A minibinder against fibroblast growth factor

The starting design is a 69-residue minibinder that lays two helices and their connecting loop against a fibroblast growth factor.

Target sequence: MRRRLWLGLVWLLLAQEPDAPTALRRVRNYPHLEGDVRWRRLFSSTHFFLRVDPTGRVQGTRWRHSLESVVEIRSVRVGVVVIKAAYSGFYVAMNRRGRLYGSRVYTVDCRFQERIEENGYNTYAALRWRHHGQPMFLALDRRGAPRPGGRTQRHHLSTHFLPVLVS

Starting design: NEIIEALEEAIEYFKVHIKFFKKKLKEYYKKKKSGEEVDEEDGRLFREEYRYAKRMLKKAEKLLKKLKQ

This is the structural model for those sequences.
Amino acid sequence: MRRRLWLGLVWLLLAQEPDAPTALRRVRNYPHLEGDVRWRRLFSSTHFFLRVDPTGRVQGTRWRHSLESVVEIRSVRVGVVVIKAAYSGFYVAMNRRGRLYGSRVYTVDCRFQERIEENGYNTYAALRWRHHGQPMFLALDRRGAPRPGGRTQRHHLSTHFLPVLVS
Amino acid sequence: NEIIEALEEAIEYFKVHIKFFKKKLKEYYKKKKSGEEVDEEDGRLFREEYRYAKRMLKKAEKLLKKLKQ
């Protein structure tokens, strides 16, 4: 309950600023060596920033400055990454059933195949788990909710993320 | 009252935000000055988040002062 009032006050404070034109600055991934780390926000084609809340729930937010949406992306080998919500310390994870969650422990559920698609966006497929032989993707639907991995497809907008900065 | 308490929580949030990215900026510039390879987009993120949180803290503290008068 206090979070709703707190968010309302943040909105009030933001309303005191003119709407500055905020261009999402696209940051293109180049080939990364094992152990490379970069800090980004992941912006979905459904227009939400990926976040992991303090309870470990994976969600989308429209708040472009949420501290909980800053992620550390680490390459564990070429094309394989781990995504950690930098402030909360949760790893983004997907289990065998395709449910997205935040994990405090680094496990096989935390590994994703990162691919740059032809449209320049990235997809993140669970490395370990598949659904009927098909990859399961990190996805936020049009309401900013996580989509179950068994209902994801590589070409669907819900699975496309742009690593961005907000200015 | 609830409004003042919520504003005080927001102030603490922005103080945490400032401290976190100030530390990241110090680490970033130390690496850069030593000649280590850095991702310059990380530096831009850290700097922009630091500046944003400082602005929001200033506004929140000003509002809190008005509400307590």
């Amino acid at each position: 309950m206090r979070r709703r009032l707190w968010l309302g006050l943040v909105w009030l404070l933001l309303a005191q600023e003119p709407d500055a034109p905020t261009a999402l600055r696209r940051v293109r991934n180049y080939p990364h060596l094992e152990g490379d780390v970069r800090w980004r926000r992941l912006f979905s084609s459904t227009h939400f920033f990926l976040r992991v809340d303090p309870t470990g729930r994976v969600q989308g937010t429209r708040w472009r400055h949420s501290l909980e949406s800053v992620v550390e992306i680490r390459s564990v080998r070429v094309g394989v990454v781990v995504i950690k919500a930098a402030y909360s310390g949760f790893y983004v994870a997907m289990n065998r059933r395709g449910r997205l969650y935040g994990s405090r422990v680094y496990t096989v559920d935390c590994r994703f195949q990162e691919r740059i698609e032809e449209n320049g966006y990235n997809t993140y497929a669970a490395l370990r788990w598949r659904h009927h032989g098909q990859p399961m993707f990190l996805a936020l639907d049009r309401r900013g909710a996580p989509r179950p991995g068994g209902r994801t497809q590589r070409h669907h907008l819900s699975t496309h993320f742009l690593p961005v900065l907000v200015s | 009252n609830e409004i003042i308490e919520a504003l005080e929580e927001a102030i603490e949030y922005f103080k945490v935000h400032i401290k976190f990215f100030k530390k990241k900026l110090k680490e970033y510039y130390k690496k850069k000055k030593s000649g280590e390879e850095v991702d310059e987009e990380d530096g831009r993120l850290f700097r922009e988040e630091y500046r944003y949180a400082k602005r929001m803290l200033k506004k929140a503290e000003k509002l809190l002062k008005k509400l307590k008068q």

On the binder's first helix, Tyr13, His17 and Phe21 gather around target Leu67. Binder Phe20, Lys24, Leu45 and Phe46, drawn from both helices, surround target Trp39, and acidic side chains nearby pair with target Arg40 and Arg41. All structures and changes in binding described here are computed, not measured.

Each variant is built on the reference, meaning the best design so far, and compared with it. The first changes binder Phe14 to Val, at a first-helix position with no consistent target contact. Predicted binding is weaker, and the binder cannot be placed reliably. The starting contacts do not explain this, though valine's poor helix propensity may contribute.

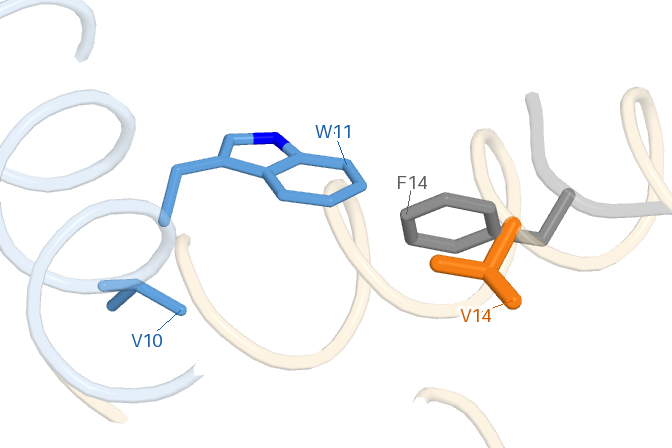
Binder Phe14 to Val, with the old side chain in gray, the new one in orange, and target Val10 and Trp11 in blue. Each close-up shows one of several predicted models, with close polar atoms joined by dashes; the text counts only contacts that most of the models share.

The next variant combines binder Tyr13 to Phe with Asp39 to Glu. Tyr13 touches target Trp6, Trp63 and Leu67 and hydrogen-bonds to the Leu67 backbone, while Asp39, in the loop, forms a salt bridge with target Arg40. The modelled interface deteriorates sharply, leaving no dependable binding geometry. Loss of the tyrosine hydroxyl is a plausible cause, but the longer acid could share the blame.

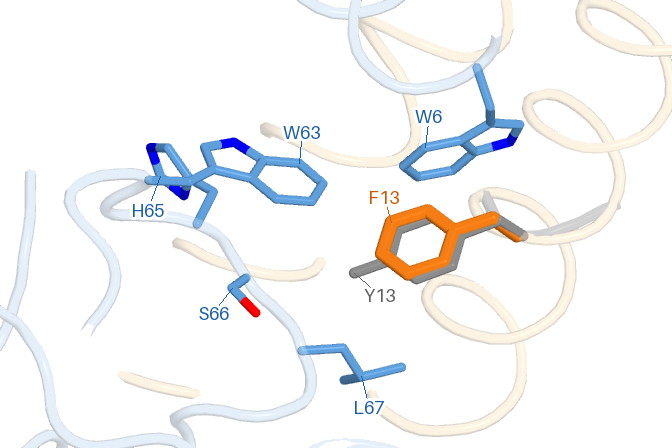
Binder Tyr13 to Phe, overlaid on the earlier pose, with target Trp63, Ser66 and Leu67.

Binder Glu41 to Asp shortens a second-helix acid that rests against target Val27 and Leu165. Predicted affinity is higher, and this variant becomes the reference. Asp41 keeps both contacts and adds a salt bridge to target Arg40, while binder Lys59 gains contact with target Leu14. The shorter side chain probably holds its charge in a better place for the arginine.

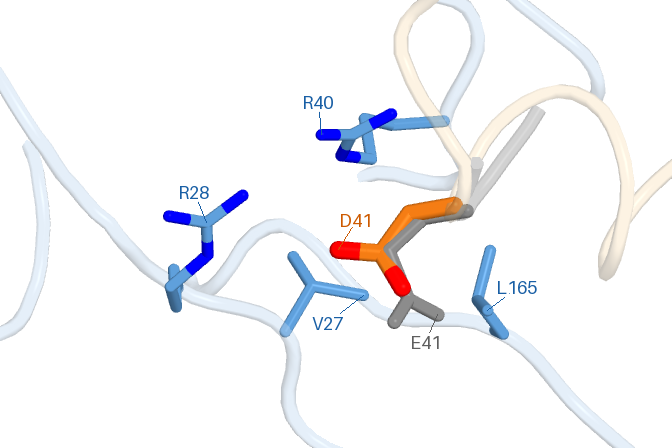
Binder Glu41 to Asp, with target Val27, Arg28, Arg40 and Leu165.

Further along that helix, binder Glu49 to Asn replaces a residue that pairs with target Arg41 and hydrogen-bonds to target His65. The change is predicted to destabilize the complex severely, and the binder's position becomes uncertain. A shorter, neutral amide cannot form the salt bridge, which may be an important anchor.

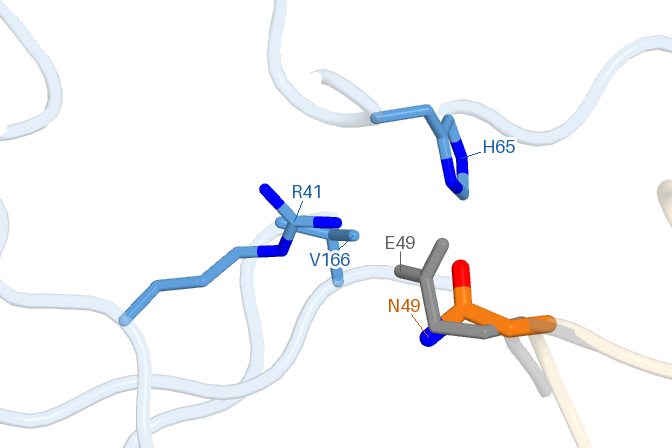
Binder Glu49 to Asn, overlaid on the earlier pose, with target Arg41, His65 and Val166.

Binder Met56 to Ala trims a second-helix side chain lying against target Leu14. This variant is inferior by the score. Alanine only grazes target Leu13 and Leu14, and the lost hydrophobic coverage seems to outweigh a new contact between binder Phe20 and target Leu67.

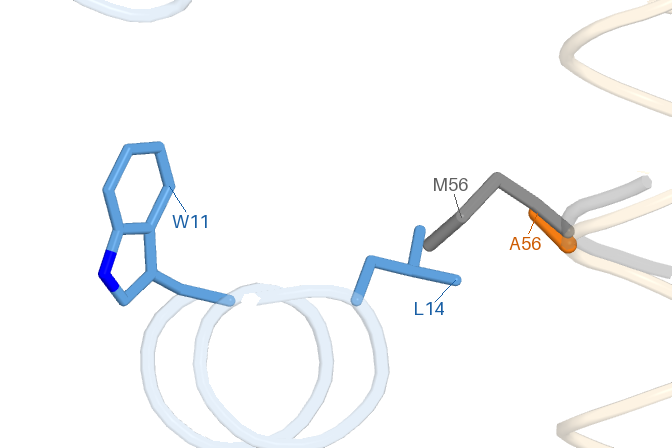
Binder Met56 to Ala, with target Trp11 and Leu14.

Binder Lys24 to Gln comes together with Glu37 to Lys. Lys24 lies against target Trp39, whereas Glu37, in the loop, has no lasting partner on the target. The modelled interface improves, and both changes are carried forward. Gln24 still meets the tryptophan, and Lys37 makes no regular contact. Binder Phe20 picks up target Leu67, while binder Glu49 loses its hydrogen bond to target His65. A neutral residue may suit the edge of this arginine-rich strand, but neither change is tested alone.

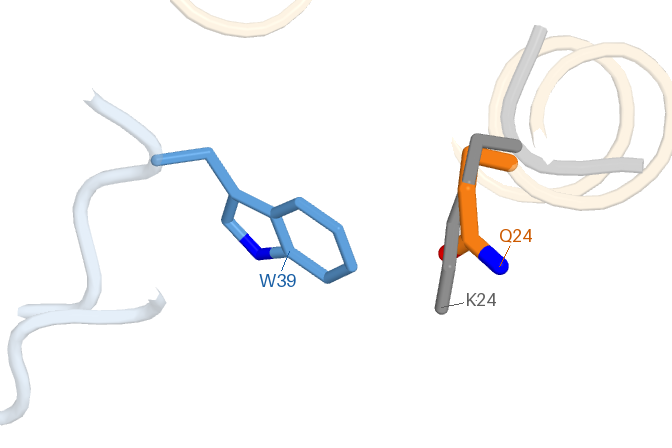
Binder Lys24 to Gln, with target Trp39.

Two aromatic rings enter the binder with Asp41 to Trp and Glu49 to Tyr. In the current reference, Asp41 touches target Val27 and Glu49 pairs with target Arg41. Predicted binding is much weaker, and no convincing arrangement of the complex emerges. Removing two acids beside a basic strand is a likely cause, although the added bulk could also interfere.

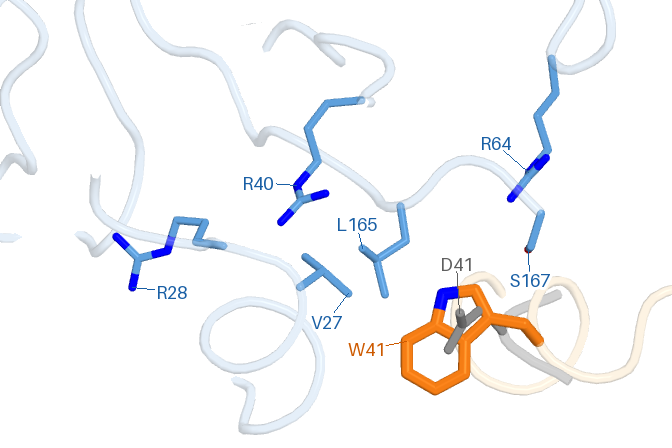
Binder Asp41 to Trp, with target residues including Val27, Arg40 and Leu165.

Another variant changes binder Asp39 to Met and Glu49 to Ser. Here Asp39 forms salt bridges with target Arg38 and Arg40, and Glu49 with target Arg41. Predicted affinity is far lower, again without a trustworthy placement. No large rings are added this time, which points toward lost charge pairing, though the share of each position is unknown.

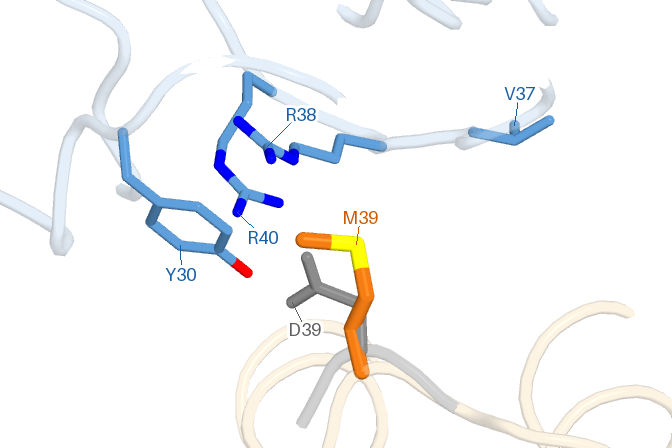
Binder Asp39 to Met, overlaid on the earlier pose, with target Tyr30, Val37, Arg38 and Arg40.

Binder His17 to Met and Glu48 to Gln alter one residue on each helix, in contact with target Leu67 and Ser167 respectively. Together they are predicted to stabilize the complex, and both join the reference. Each new side chain keeps the same partner. Binder Glu49 regains its hydrogen bond to target His65, and binder Phe21 loses touch with target Val70. Methionine may be a better hydrophobic match for the leucine, but the gain belongs to the pair.

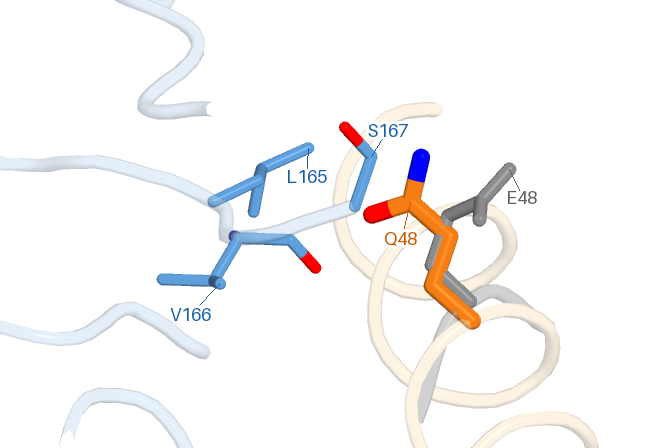
Binder Glu48 to Gln, with target Leu165, Val166 and Ser167.

Binder Gln24 to Arg returns a positive charge to a position touching target Trp39. Predicted binding is essentially unchanged, so the reference keeps glutamine. Arginine also lies against the indole, and binder Phe21 recovers its contact with target Val70. This tolerance suggests that charge removal alone does not explain the earlier gain involving position 24.

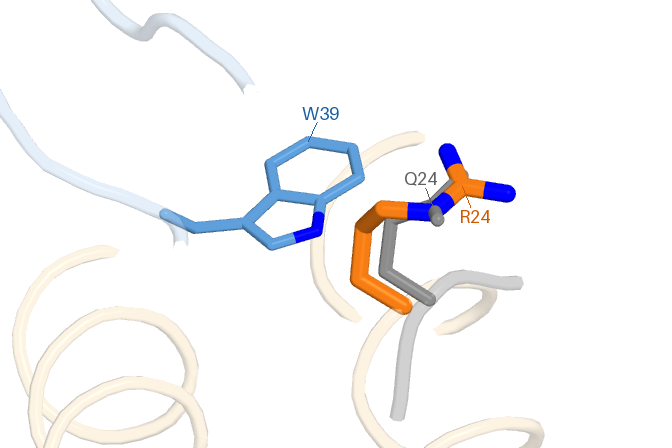
Binder Gln24 to Arg, with target Trp39.

Binder Phe46 to Tyr adds a hydroxyl to a second-helix ring that sits against target Trp39. The variant is far inferior by the score and has no well-defined docking position. The hydroxyl may crowd the hydrophobic cluster or be buried without a hydrogen-bond partner.

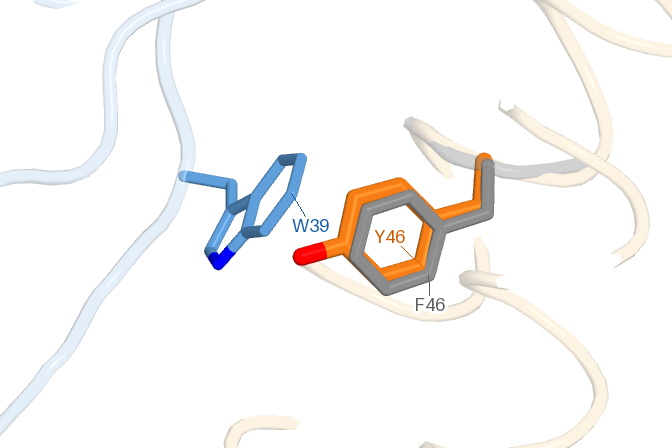
Binder Phe46 to Tyr, overlaid on the earlier pose, with target Trp39.

Binder Tyr13 to Trp is paired with Tyr52 to Phe. Tyr13 touches target Trp63 and Leu67 and bonds to the latter's backbone, while Tyr52, on the second helix, meets target His65. The modelled interface deteriorates. Phe52 retains the histidine contact, and Trp13 still touches the leucine but loses both the hydrogen bond and target Trp63. These losses make position 13 the likelier cause.

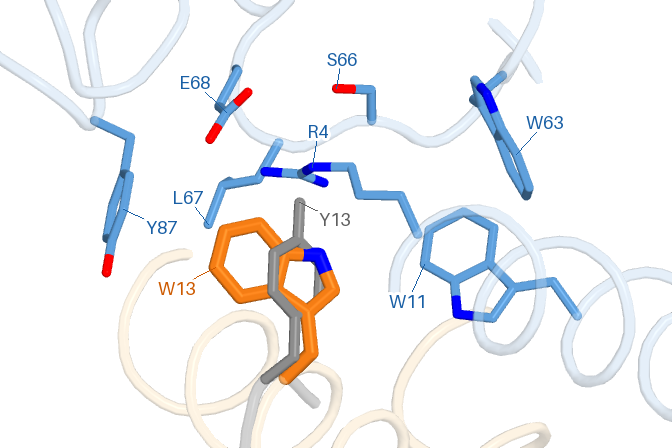
Binder Tyr13 to Trp, with target residues including Trp63, Leu67 and Tyr87.

On the first helix, binder Leu7 to Ile accompanies Gln24 to Asn. Leu7 has no persistent target contact, and Gln24 rests on target Trp39. Predicted affinity stays about level, and neither change is kept. Ile7 reaches target Val10, Asn24 holds on to the tryptophan, and binder Phe21 again meets target Val70. Position 24 appears to accept several side-chain lengths.

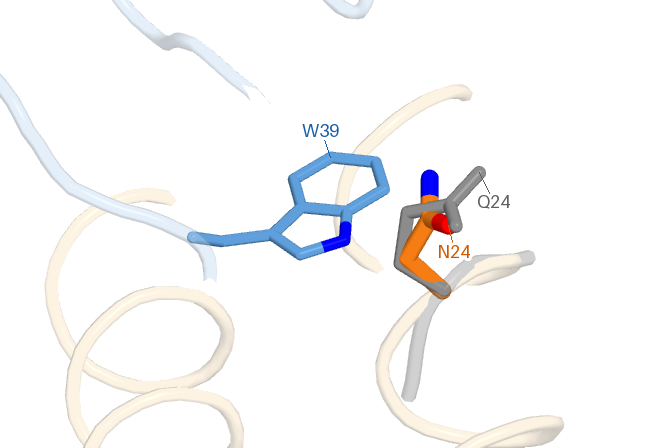
Binder Gln24 to Asn, with target Trp39.

Binder Glu2 to Gln neutralizes a residue at the start of the first helix that does not regularly engage the target. The variant is comparable by the score, and the reference stands. Gln2 touches and hydrogen-bonds to target Trp6, but so peripheral a bond may offer little over one made with water.

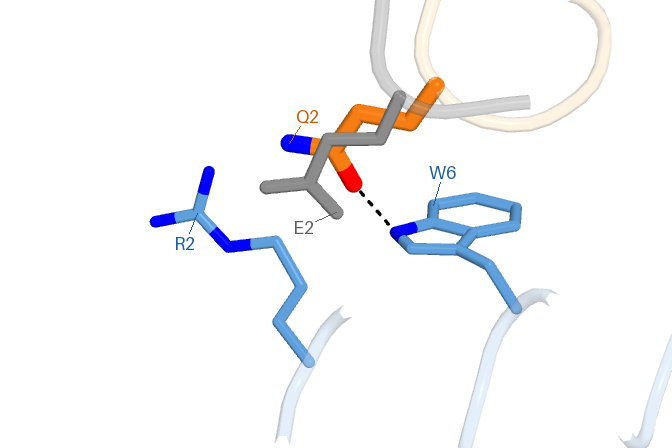
Binder Glu2 to Gln, with target Arg2 and Trp6.

Binder Phe46 to Leu and Lys59 to Thr both reduce second-helix side chains. Phe46 contacts target Trp39, and Lys59 now hydrogen-bonds to the backbone of target Ala15. Predicted binding is weaker. Leu46 still meets the tryptophan, but Thr59 loses the hydrogen bond and only brushes target Leu14. Binder Tyr13 also loses its packing against target Leu67. Either the shorter reach at 59 or the missing ring at 46 could be responsible.

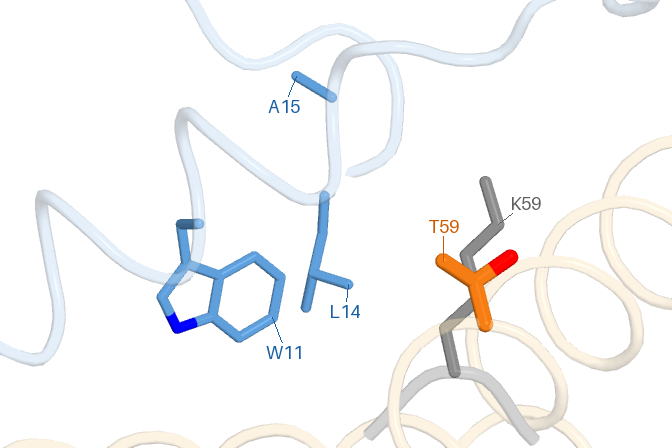
Binder Lys59 to Thr, with target Trp11, Leu14 and Ala15.

Binder Phe46 to Asn exchanges the ring beside target Trp39 for a small amide. This is predicted to destabilize the complex greatly, and the binder finds no reliable seat. Taken with the tyrosine and leucine variants, the result suggests that this site needs a fully nonpolar side chain.

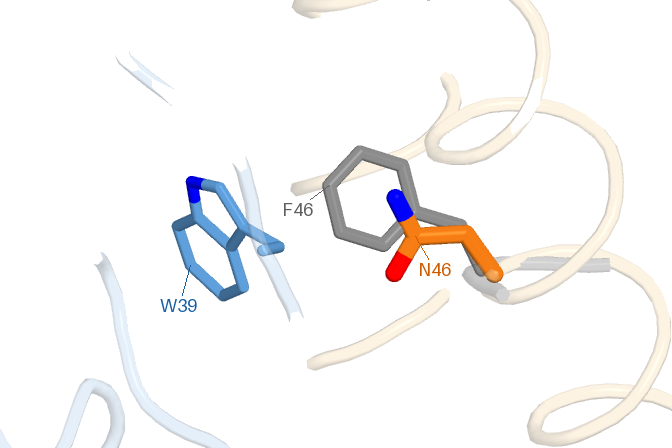
Binder Phe46 to Asn, overlaid on the earlier pose, with target Trp39.

The best design overall carries His17 to Met, Lys24 to Gln, Glu37 to Lys, Glu41 to Asp and Glu48 to Gln. Its predicted binding is much stronger than that of the starting design, and its interface is modelled with confidence.

Final design: NEIIEALEEAIEYFKVMIKFFKKQLKEYYKKKKSGEKVDEDDGRLFRQEYRYAKRMLKKAEKLLKKLKQ

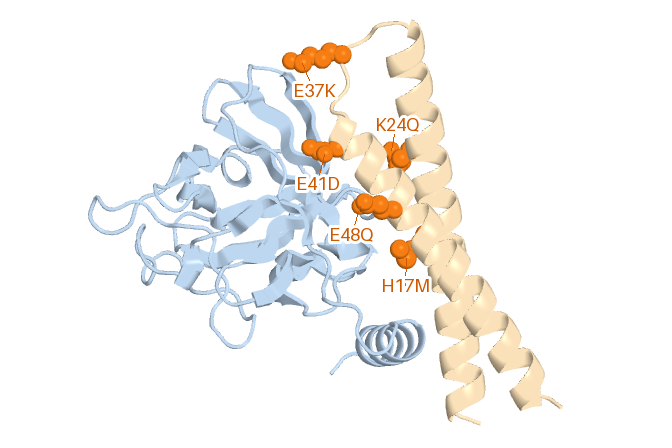
The final complex, with the target in pale blue, the binder in pale orange and the side chains that differ from the start as orange spheres.

The predictions favor a binder that covers target Trp39 and Leu67 with nonpolar side chains and meets the neighboring arginines with acids. Binder Phe20, Leu45 and Phe46 cover the tryptophan, with phenylalanine the best residue tried at 46. Binder Tyr13, Met17 and Phe21 surround the leucine, and tyrosine appears to suit position 13 because it also bonds to the target backbone. Binder Asp39, Asp41 and Asp42 face target Arg40, with aspartate preferred to glutamate at 41, and binder Glu49 pairs with target Arg41.

Binder position 24 tolerates several polar residues, and extra contacts from positions 2 and 7 bring no evident predicted gain. The models argue against polar groups at 46, valine in place of Phe14 and alanine in place of Met56. They also favor keeping Glu49, since every variant that replaces it has much lower predicted affinity.